Designing a minibinder for a CdiI immunity protein

The starting design is a helical minibinder of 82 residues that lays its fourth helix along the target, a CdiI immunity protein domain-containing protein from Micromonosporaceae.

Starting design: MSEEEEEKLFKEILKFIKKSEKMSPEELVEKDKKSGLRKILMELIKIADENLPKESRRFLKKRLMLLIDKIEEEIEKEAEEQ

Target: MREQNAEPAIDVVRAFLGFKVADAEDLDEIRADLRQTAQVSTRKLRRELAAFEAVLADPPPGELARMVAGEGNWVLDDPSDAAAVAFLGQLAQILRETLDETN

This is the structural model for those sequences.
Amino acid sequence: MREQNAEPAIDVVRAFLGFKVADAEDLDEIRADLRQTAQVSTRKLRRELAAFEAVLADPPPGELARMVAGEGNWVLDDPSDAAAVAFLGQLAQILRETLDETN
Amino acid sequence: MSEEEEEKLFKEILKFIKKSEKMSPEELVEKDKKSGLRKILMELIKIADENLPKESRRFLKKRLMLLIDKIEEEIEKEAEEQ
Repeated sequence: MREQNAEPAIDVVRAFLGFKVADAEDLDEIRADLRQTAQVSTRKLRRELAAFEAVLADPPPGELARMVAGEGNWVLDDPSDAAAVAFLGQLAQILRETLDETN
Repeated sequence: MSEEEEEKLFKEILKFIKKSEKMSPEELVEKDKKSGLRKILMELIKIADENLPKESRRFLKKRLMLLIDKIEEEIEKEAEEQ
């Protein structure tokens, strides 16, 4: 039996949307916040990135648009799941870039 | 909630934040073990969400979340040292 200590990836993404995205004005603000988090913990950012990548590799049908609009409080021009996937992809890229620049 | 009540709430949460920000990561972890500091910090985030305007809660929540991040990072570091 394998031990697993990981929170489910979808729950990690949901929490990120609620804590980091919901009140943010734009993606640049989110990036600045993540740079601040990186000063405290790159471990957390790596876990968050892995969670985004896992969700994007197998998106739950019908869930992501709701999460972006709900927990993320983010109004997309197109409220579809495809647009939500693209948005999560942008967030994952910001996470990746933040980790790369922090070494 | 009135503007006066919002300002009082903001100042009370900020006072708690400032007190906690003066603590070392080790002290934060000890307080978390004794008193559930992360649970308290999460509750303050919820209170800010429910009662304060966007700009005020955004400011407080960023700092509250950084405190939670510090606690979690220190716990992970201690676990690795075993």

Lysines and arginines early in that helix face the target's acidic Asp23, Glu29 and Asp33, while acidic residues further along meet the target's Arg43, Lys44 and Arg47. The binder's Met42, Ile45 and Met65 gather around target Phe19. All structures and effects on binding described here come from a prediction model, not from experiments. Each round mutates the current lead, the best binder so far.

Q: Binder Lys61, on helix 4, forms a salt bridge with Asp23 in a target loop. What does K61R do?

A: It ranks far better and becomes the current lead. Arg61 keeps the bridge, rests against target Phe19 and hydrogen bonds to the backbone of target Ala22. Binder Arg58 also gains hydrogen bonds to the target backbone at Lys20 and Ala22. Arginine's broad, flat tip probably helps by combining packing with hydrogen bonding.

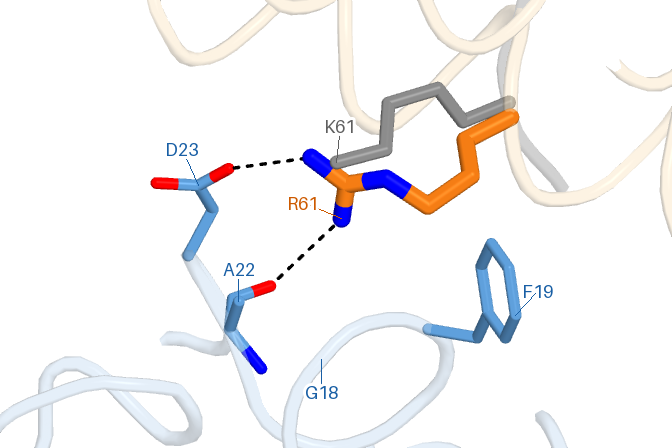
K61R is shown with the old side chain gray, the new one orange, and target Gly18, Phe19, Ala22 and Asp23 blue. Here and below, any dashes link polar atoms that lie close in one sampled model; a bond that most other predictions lack is treated as absent in the text.

Q: Near the end of helix 4, binder Glu80 pairs with target Arg43. How does E80Y fare?

A: The design ranks far worse, and its position on the target becomes uncertain. Tyrosine cannot form the salt bridge, but without a reliable structure the cause stays open.

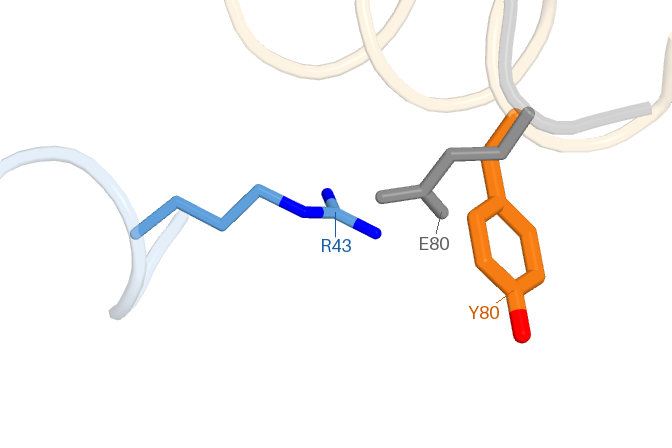
E80Y is shown with target Arg43.

Q: Binder Met42, on helix 3, lies against target Phe19. What follows from M42F?

A: The ranking is about the same, so Met42 stays. Phenylalanine touches the same ring, suggesting that either hydrophobic side chain serves.

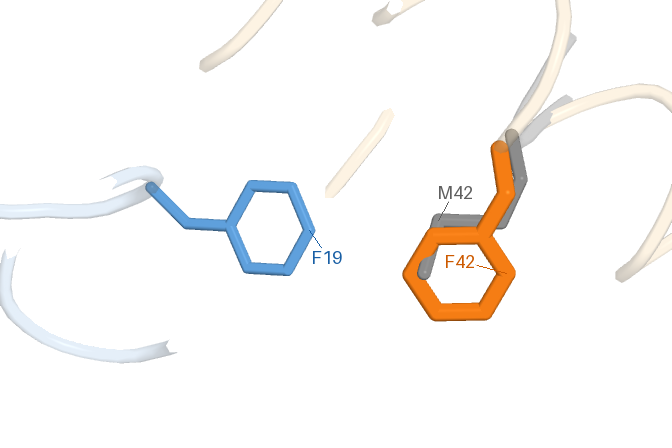
M42F is shown beside target Phe19.

Q: Binder Lys54 touches target Asp23. Binder Arg58 bonds to the target loop's backbone, lies against Asp23, Ala24 and Glu29, and bridges to Glu29 and Asp33. What about K54H with R58F?

A: The pair ranks about level and is not kept. His54 hydrogen bonds to target Asp23, while Phe58 retains the packing without the polar bonds. Bulk may be enough at 58, or the new bonds, including one from binder Arg61 to the target Phe19 backbone, may compensate.

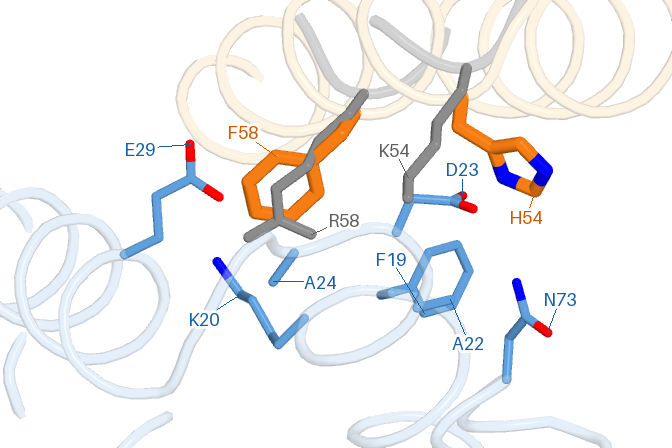
R58F and K54H appear with target residues including Asp23, Ala24 and Glu29.

Q: Binder Glu73 hydrogen bonds to target Ser41 and pairs with target Arg43, and binder Lys54 still touches target Asp23. How do K54Y and E73K fare together?

A: They rank far worse, with no dependable binding geometry. Lysine may be repelled by target Arg43, although the tyrosine could also be responsible.

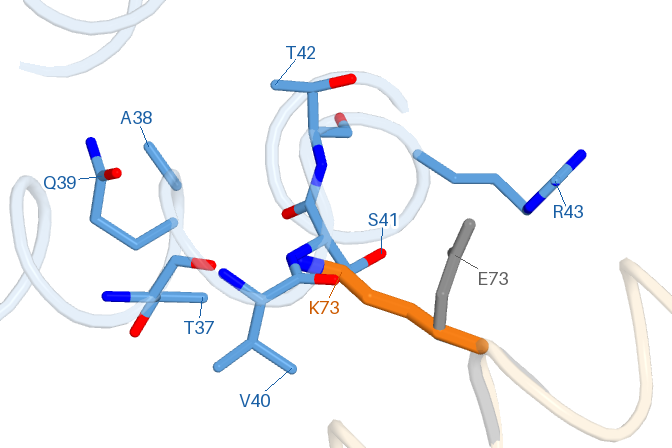
E73K, with the variant laid onto the earlier design's pose, is shown near target Val40, Ser41 and Arg43.

Q: Binder Lys70, on helix 4, leans on target Val40. What happens with K70E?

A: This mutation ranks far worse. Glu70 still touches the valine, so the contacts do not explain the drop. Extra negative charge may be unwelcome on a target that is acidic overall.

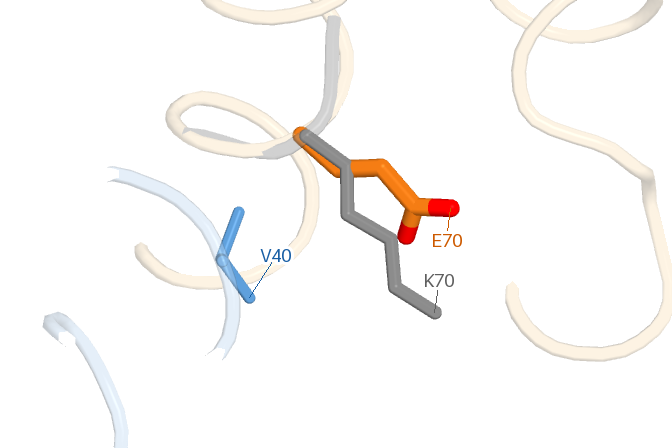
K70E is shown beside target Val40.

Q: Binder Glu55, early in helix 4, has no stable contact with the target. What does E55R do?

A: It ranks better and joins the current lead. Arg55 makes no consistent contact in this round either. A plausible reason is that reversing the charge favors the approach to the target's acidic patch.

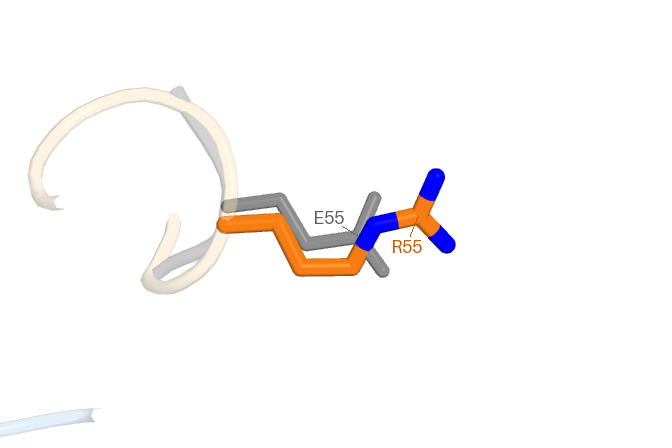
E55R is shown with no target residue close enough to draw.

Q: Binder Lys77, late in helix 4, only grazes target Arg43. How does K77R compare?

A: There is little change in rank, and Lys77 stays. Arginine has the same charge and the same marginal contact.

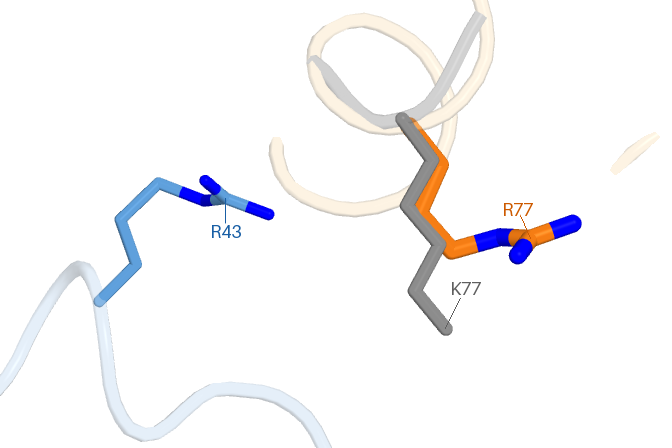
K77R is shown near target Arg43.

Q: Binder Arg61 engages target Phe19, Ala22 and Asp23, while binder Glu73 engages target Ser41 and Arg43. What comes of R61H with E73Q?

A: The result ranks far worse and cannot be placed reliably on the target. Histidine is shorter than arginine and mostly neutral, and glutamine is uncharged, so salt bridges probably suffer at both sites. Their separate effects are unknown.

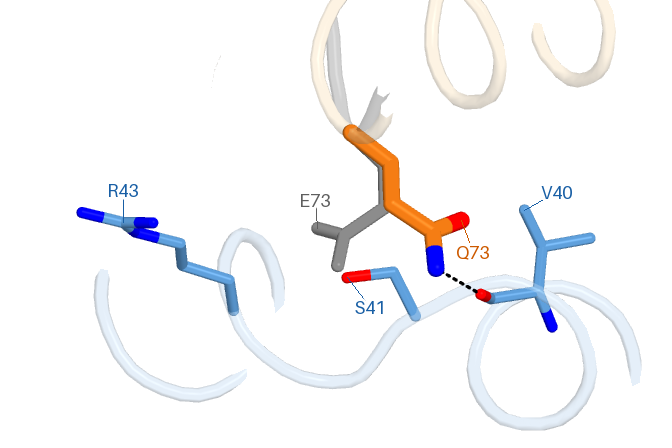
E73Q is shown with target Val40, Ser41 and Arg43.

Q: Midway along helix 4, binder Met65 contacts target Phe19. What is the effect of M65G?

A: It ranks about the same and is not carried forward. Glycine loses the contact, which suggests that Met65 contributes little to predicted binding.

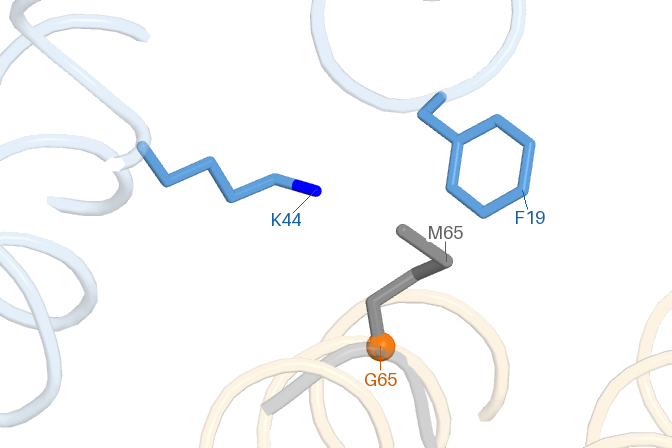
M65G is shown with target Phe19 and Lys44.

Q: In the current lead, binder Glu72 just brushes target Lys44, and binder Glu76 lies against target Arg43 and pairs with target Arg47. How do E72D and E76H fare?

A: Together they rank better, and both enter the current lead. Asp72 skims target Arg43 and His76 rests against it, while the salt bridges from binder positions 76 and 80 disappear. A ring may sit well against arginine's flat tip, but neither mutation can be credited alone.

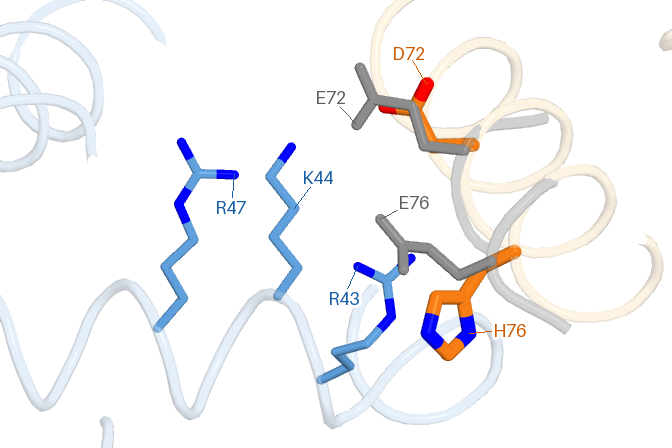
E76H and E72D appear with target Arg43, Lys44 and Arg47.

Q: Binder Arg57 pairs with target Asp23, and binder Arg58 spans the target's loop, Glu29 and Asp33. What happens with R57E and R58N?

A: The design ranks far worse, with no trustworthy placement. Likely causes are an acid facing target Asp23, the shorter reach at 58, or both.

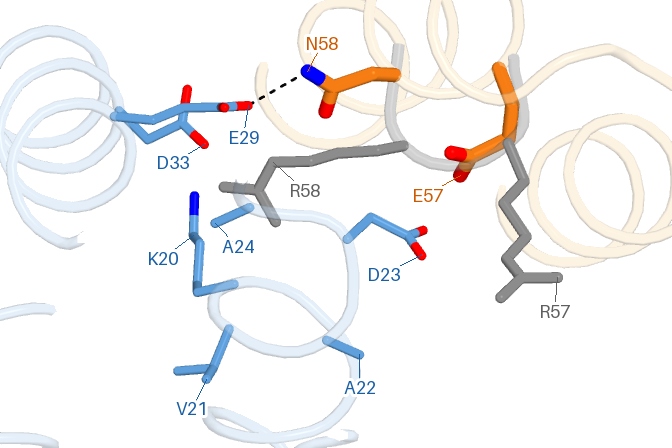
R58N and R57E appear with target residues including Asp23, Glu29 and Asp33.

Q: Binder Lys62, on helix 4, touches target Asp33 and forms a salt bridge with it. What does K62L do?

A: The rank hardly moves, and Lys62 stays. Leucine keeps the touch without the charge, so this bridge seems dispensable.

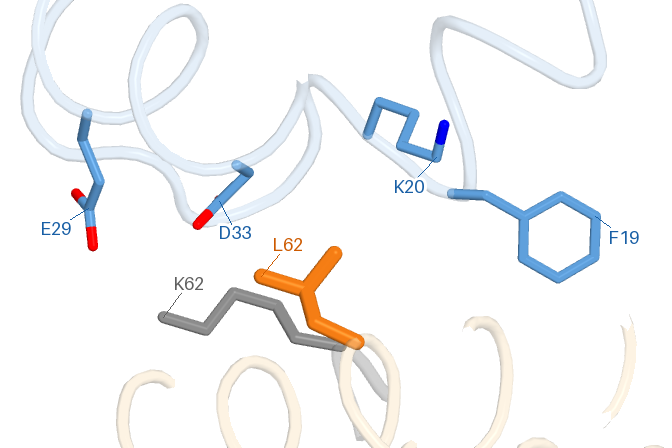
K62L is shown with target Phe19, Lys20, Glu29 and Asp33.

Q: Binder Arg61 still contacts target Phe19, Ala22 and Asp23. How does the reversal R61K fare in the current lead?

A: It ranks far worse. Lysine loses those contacts and only grazes target Gly18, and binder Asp49 again sits near the like charge of target Asp23. Positive charge alone appears insufficient at 61.

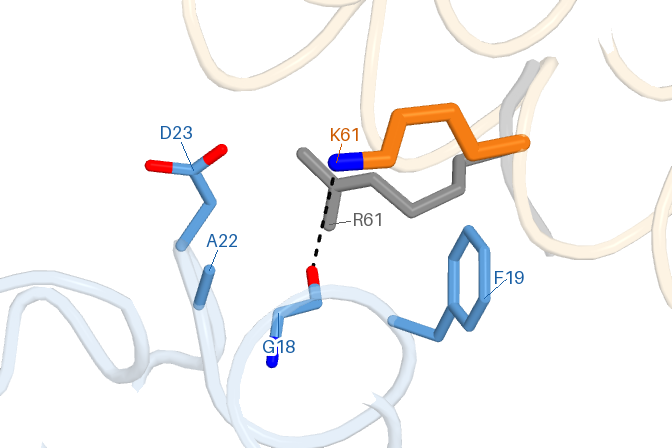
R61K is shown with target Gly18, Phe19, Ala22 and Asp23.

Q: Binder Lys31, on helix 2, makes no lasting target contact. What follows from K31I?

A: It ranks about level and is not kept. Isoleucine also stays clear of the target, which probably explains the indifference.

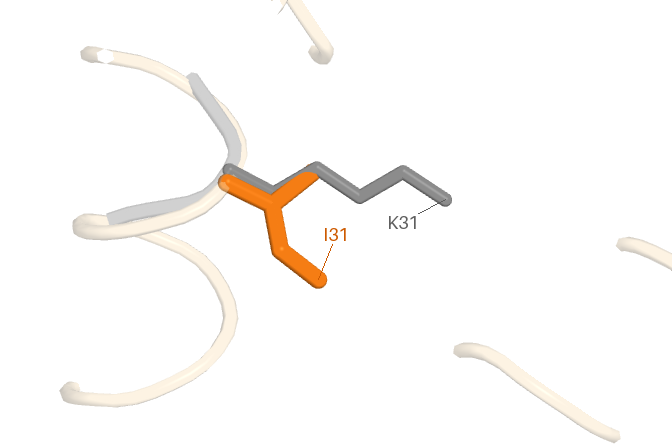
K31I is shown with no target residue near enough to draw.

Q: Binder Arg58 bonds to the target backbone at Lys20 and Ala22 and contacts target Asp23, Ala24, Glu29 and Asp33. What does R58N do alone?

A: The mutant ranks far worse. Asn58 touches target Asp23 and hydrogen bonds to target Glu29, but loses the backbone bonds, salt bridges and wider packing. Since phenylalanine is tolerated alongside K54H, size may matter here more than charge.

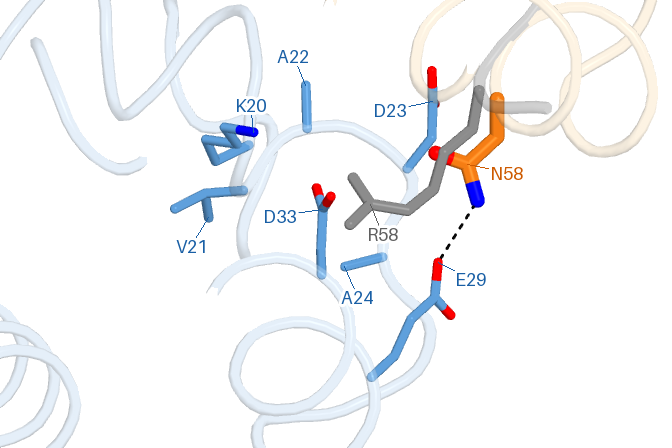
R58N appears with target residues including Lys20, Ala22, Asp23 and Glu29.

Q: Binder Lys62 remains paired with target Asp33. How does K62N compare?

A: The ranking is essentially unchanged, and the current lead stands. A hydrogen bond replaces the salt bridge, again suggesting that position 62 needs no charge.

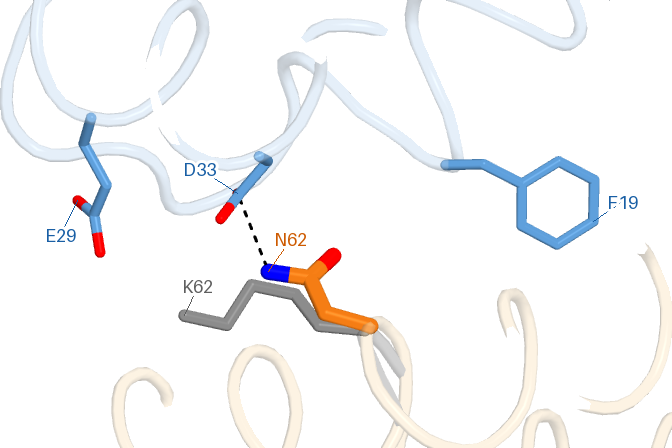
K62N is shown with target Phe19, Glu29 and Asp33.

Q: Binder Arg61 lies against target Phe19 while bonding to target Ala22 and Asp23. What about R61F?

A: It ranks far worse. Phe61 finds no stable contact, and binder Met42 loses its hold on target Phe19. A flat side chain without arginine's charge and hydrogen bond donors seems unable to anchor here.

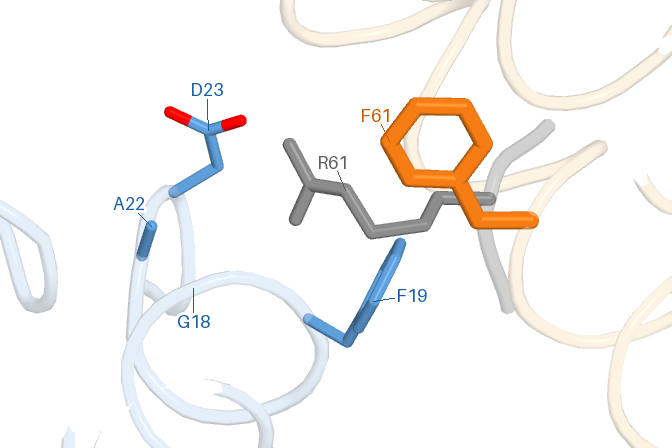
R61F is shown with target Gly18, Phe19, Ala22 and Asp23.

Q: Binder His76 rests against target Arg43. What is the effect of H76L?

A: It ranks worse, so His76 stays. Leucine touches the same arginine, and binder Glu80 regains its bridge to it, so lost contacts are not the explanation. A polar ring may suit arginine better than an aliphatic chain does.

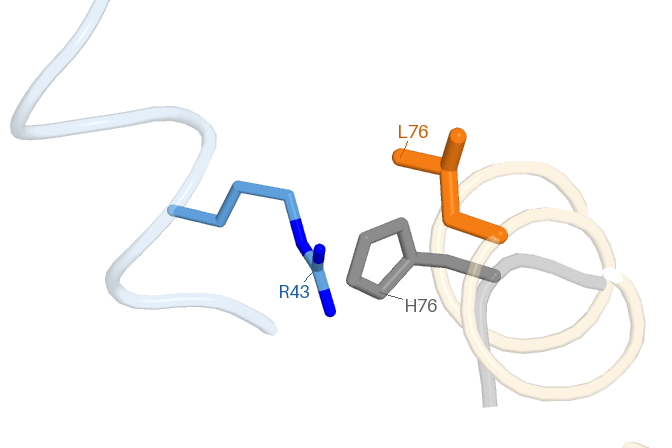
H76L is shown beside target Arg43.

The best design carries E55R, K61R, E72D and E76H. It ranks far better than the start, and its interface is predicted with confidence.

Final design: MSEEEEEKLFKEILKFIKKSEKMSPEELVEKDKKSGLRKILMELIKIADENLPKRSRRFLRKRLMLLIDKIDEEIHKEAEEQ

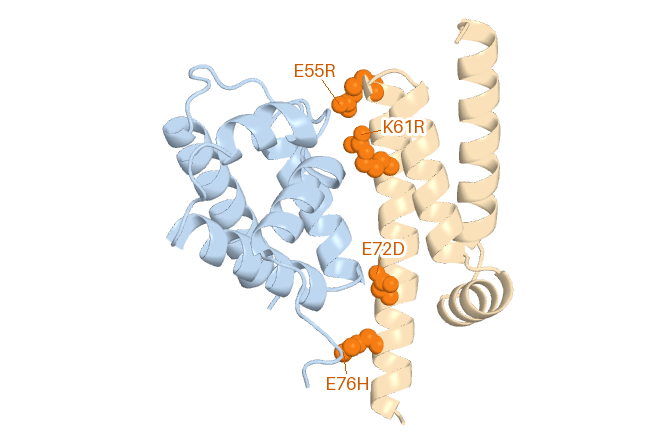
The final complex shows the target in pale blue, the binder in pale orange, and the side chains changed from the start as orange spheres.

Above all, the predictions favor arginine at binder position 61, where it ties together target Phe19, the Ala22 backbone and Asp23. They also favor a large side chain at 58, with arginine making the richest contacts, and arginine over glutamate at 55. Although it has no stable partner when introduced, Arg55 in the final model reaches the target's Asp23 backbone, Glu25 and Glu29. Further along the binder helix, they favor Lys70 by target Val40 and histidine over leucine at 76 by target Arg43. Binder Arg57 and Glu73 look worth keeping, though each is changed only alongside another mutation.

Binder positions 31, 42, 62, 65 and 77 tolerate the substitutions tried, so a visible contact is not always an important one. The predictions argue against lysine or phenylalanine at 61, asparagine at 58, glutamate at 70 and tyrosine at 80, and more tentatively against placing like charges opposite target Asp23 or Arg43.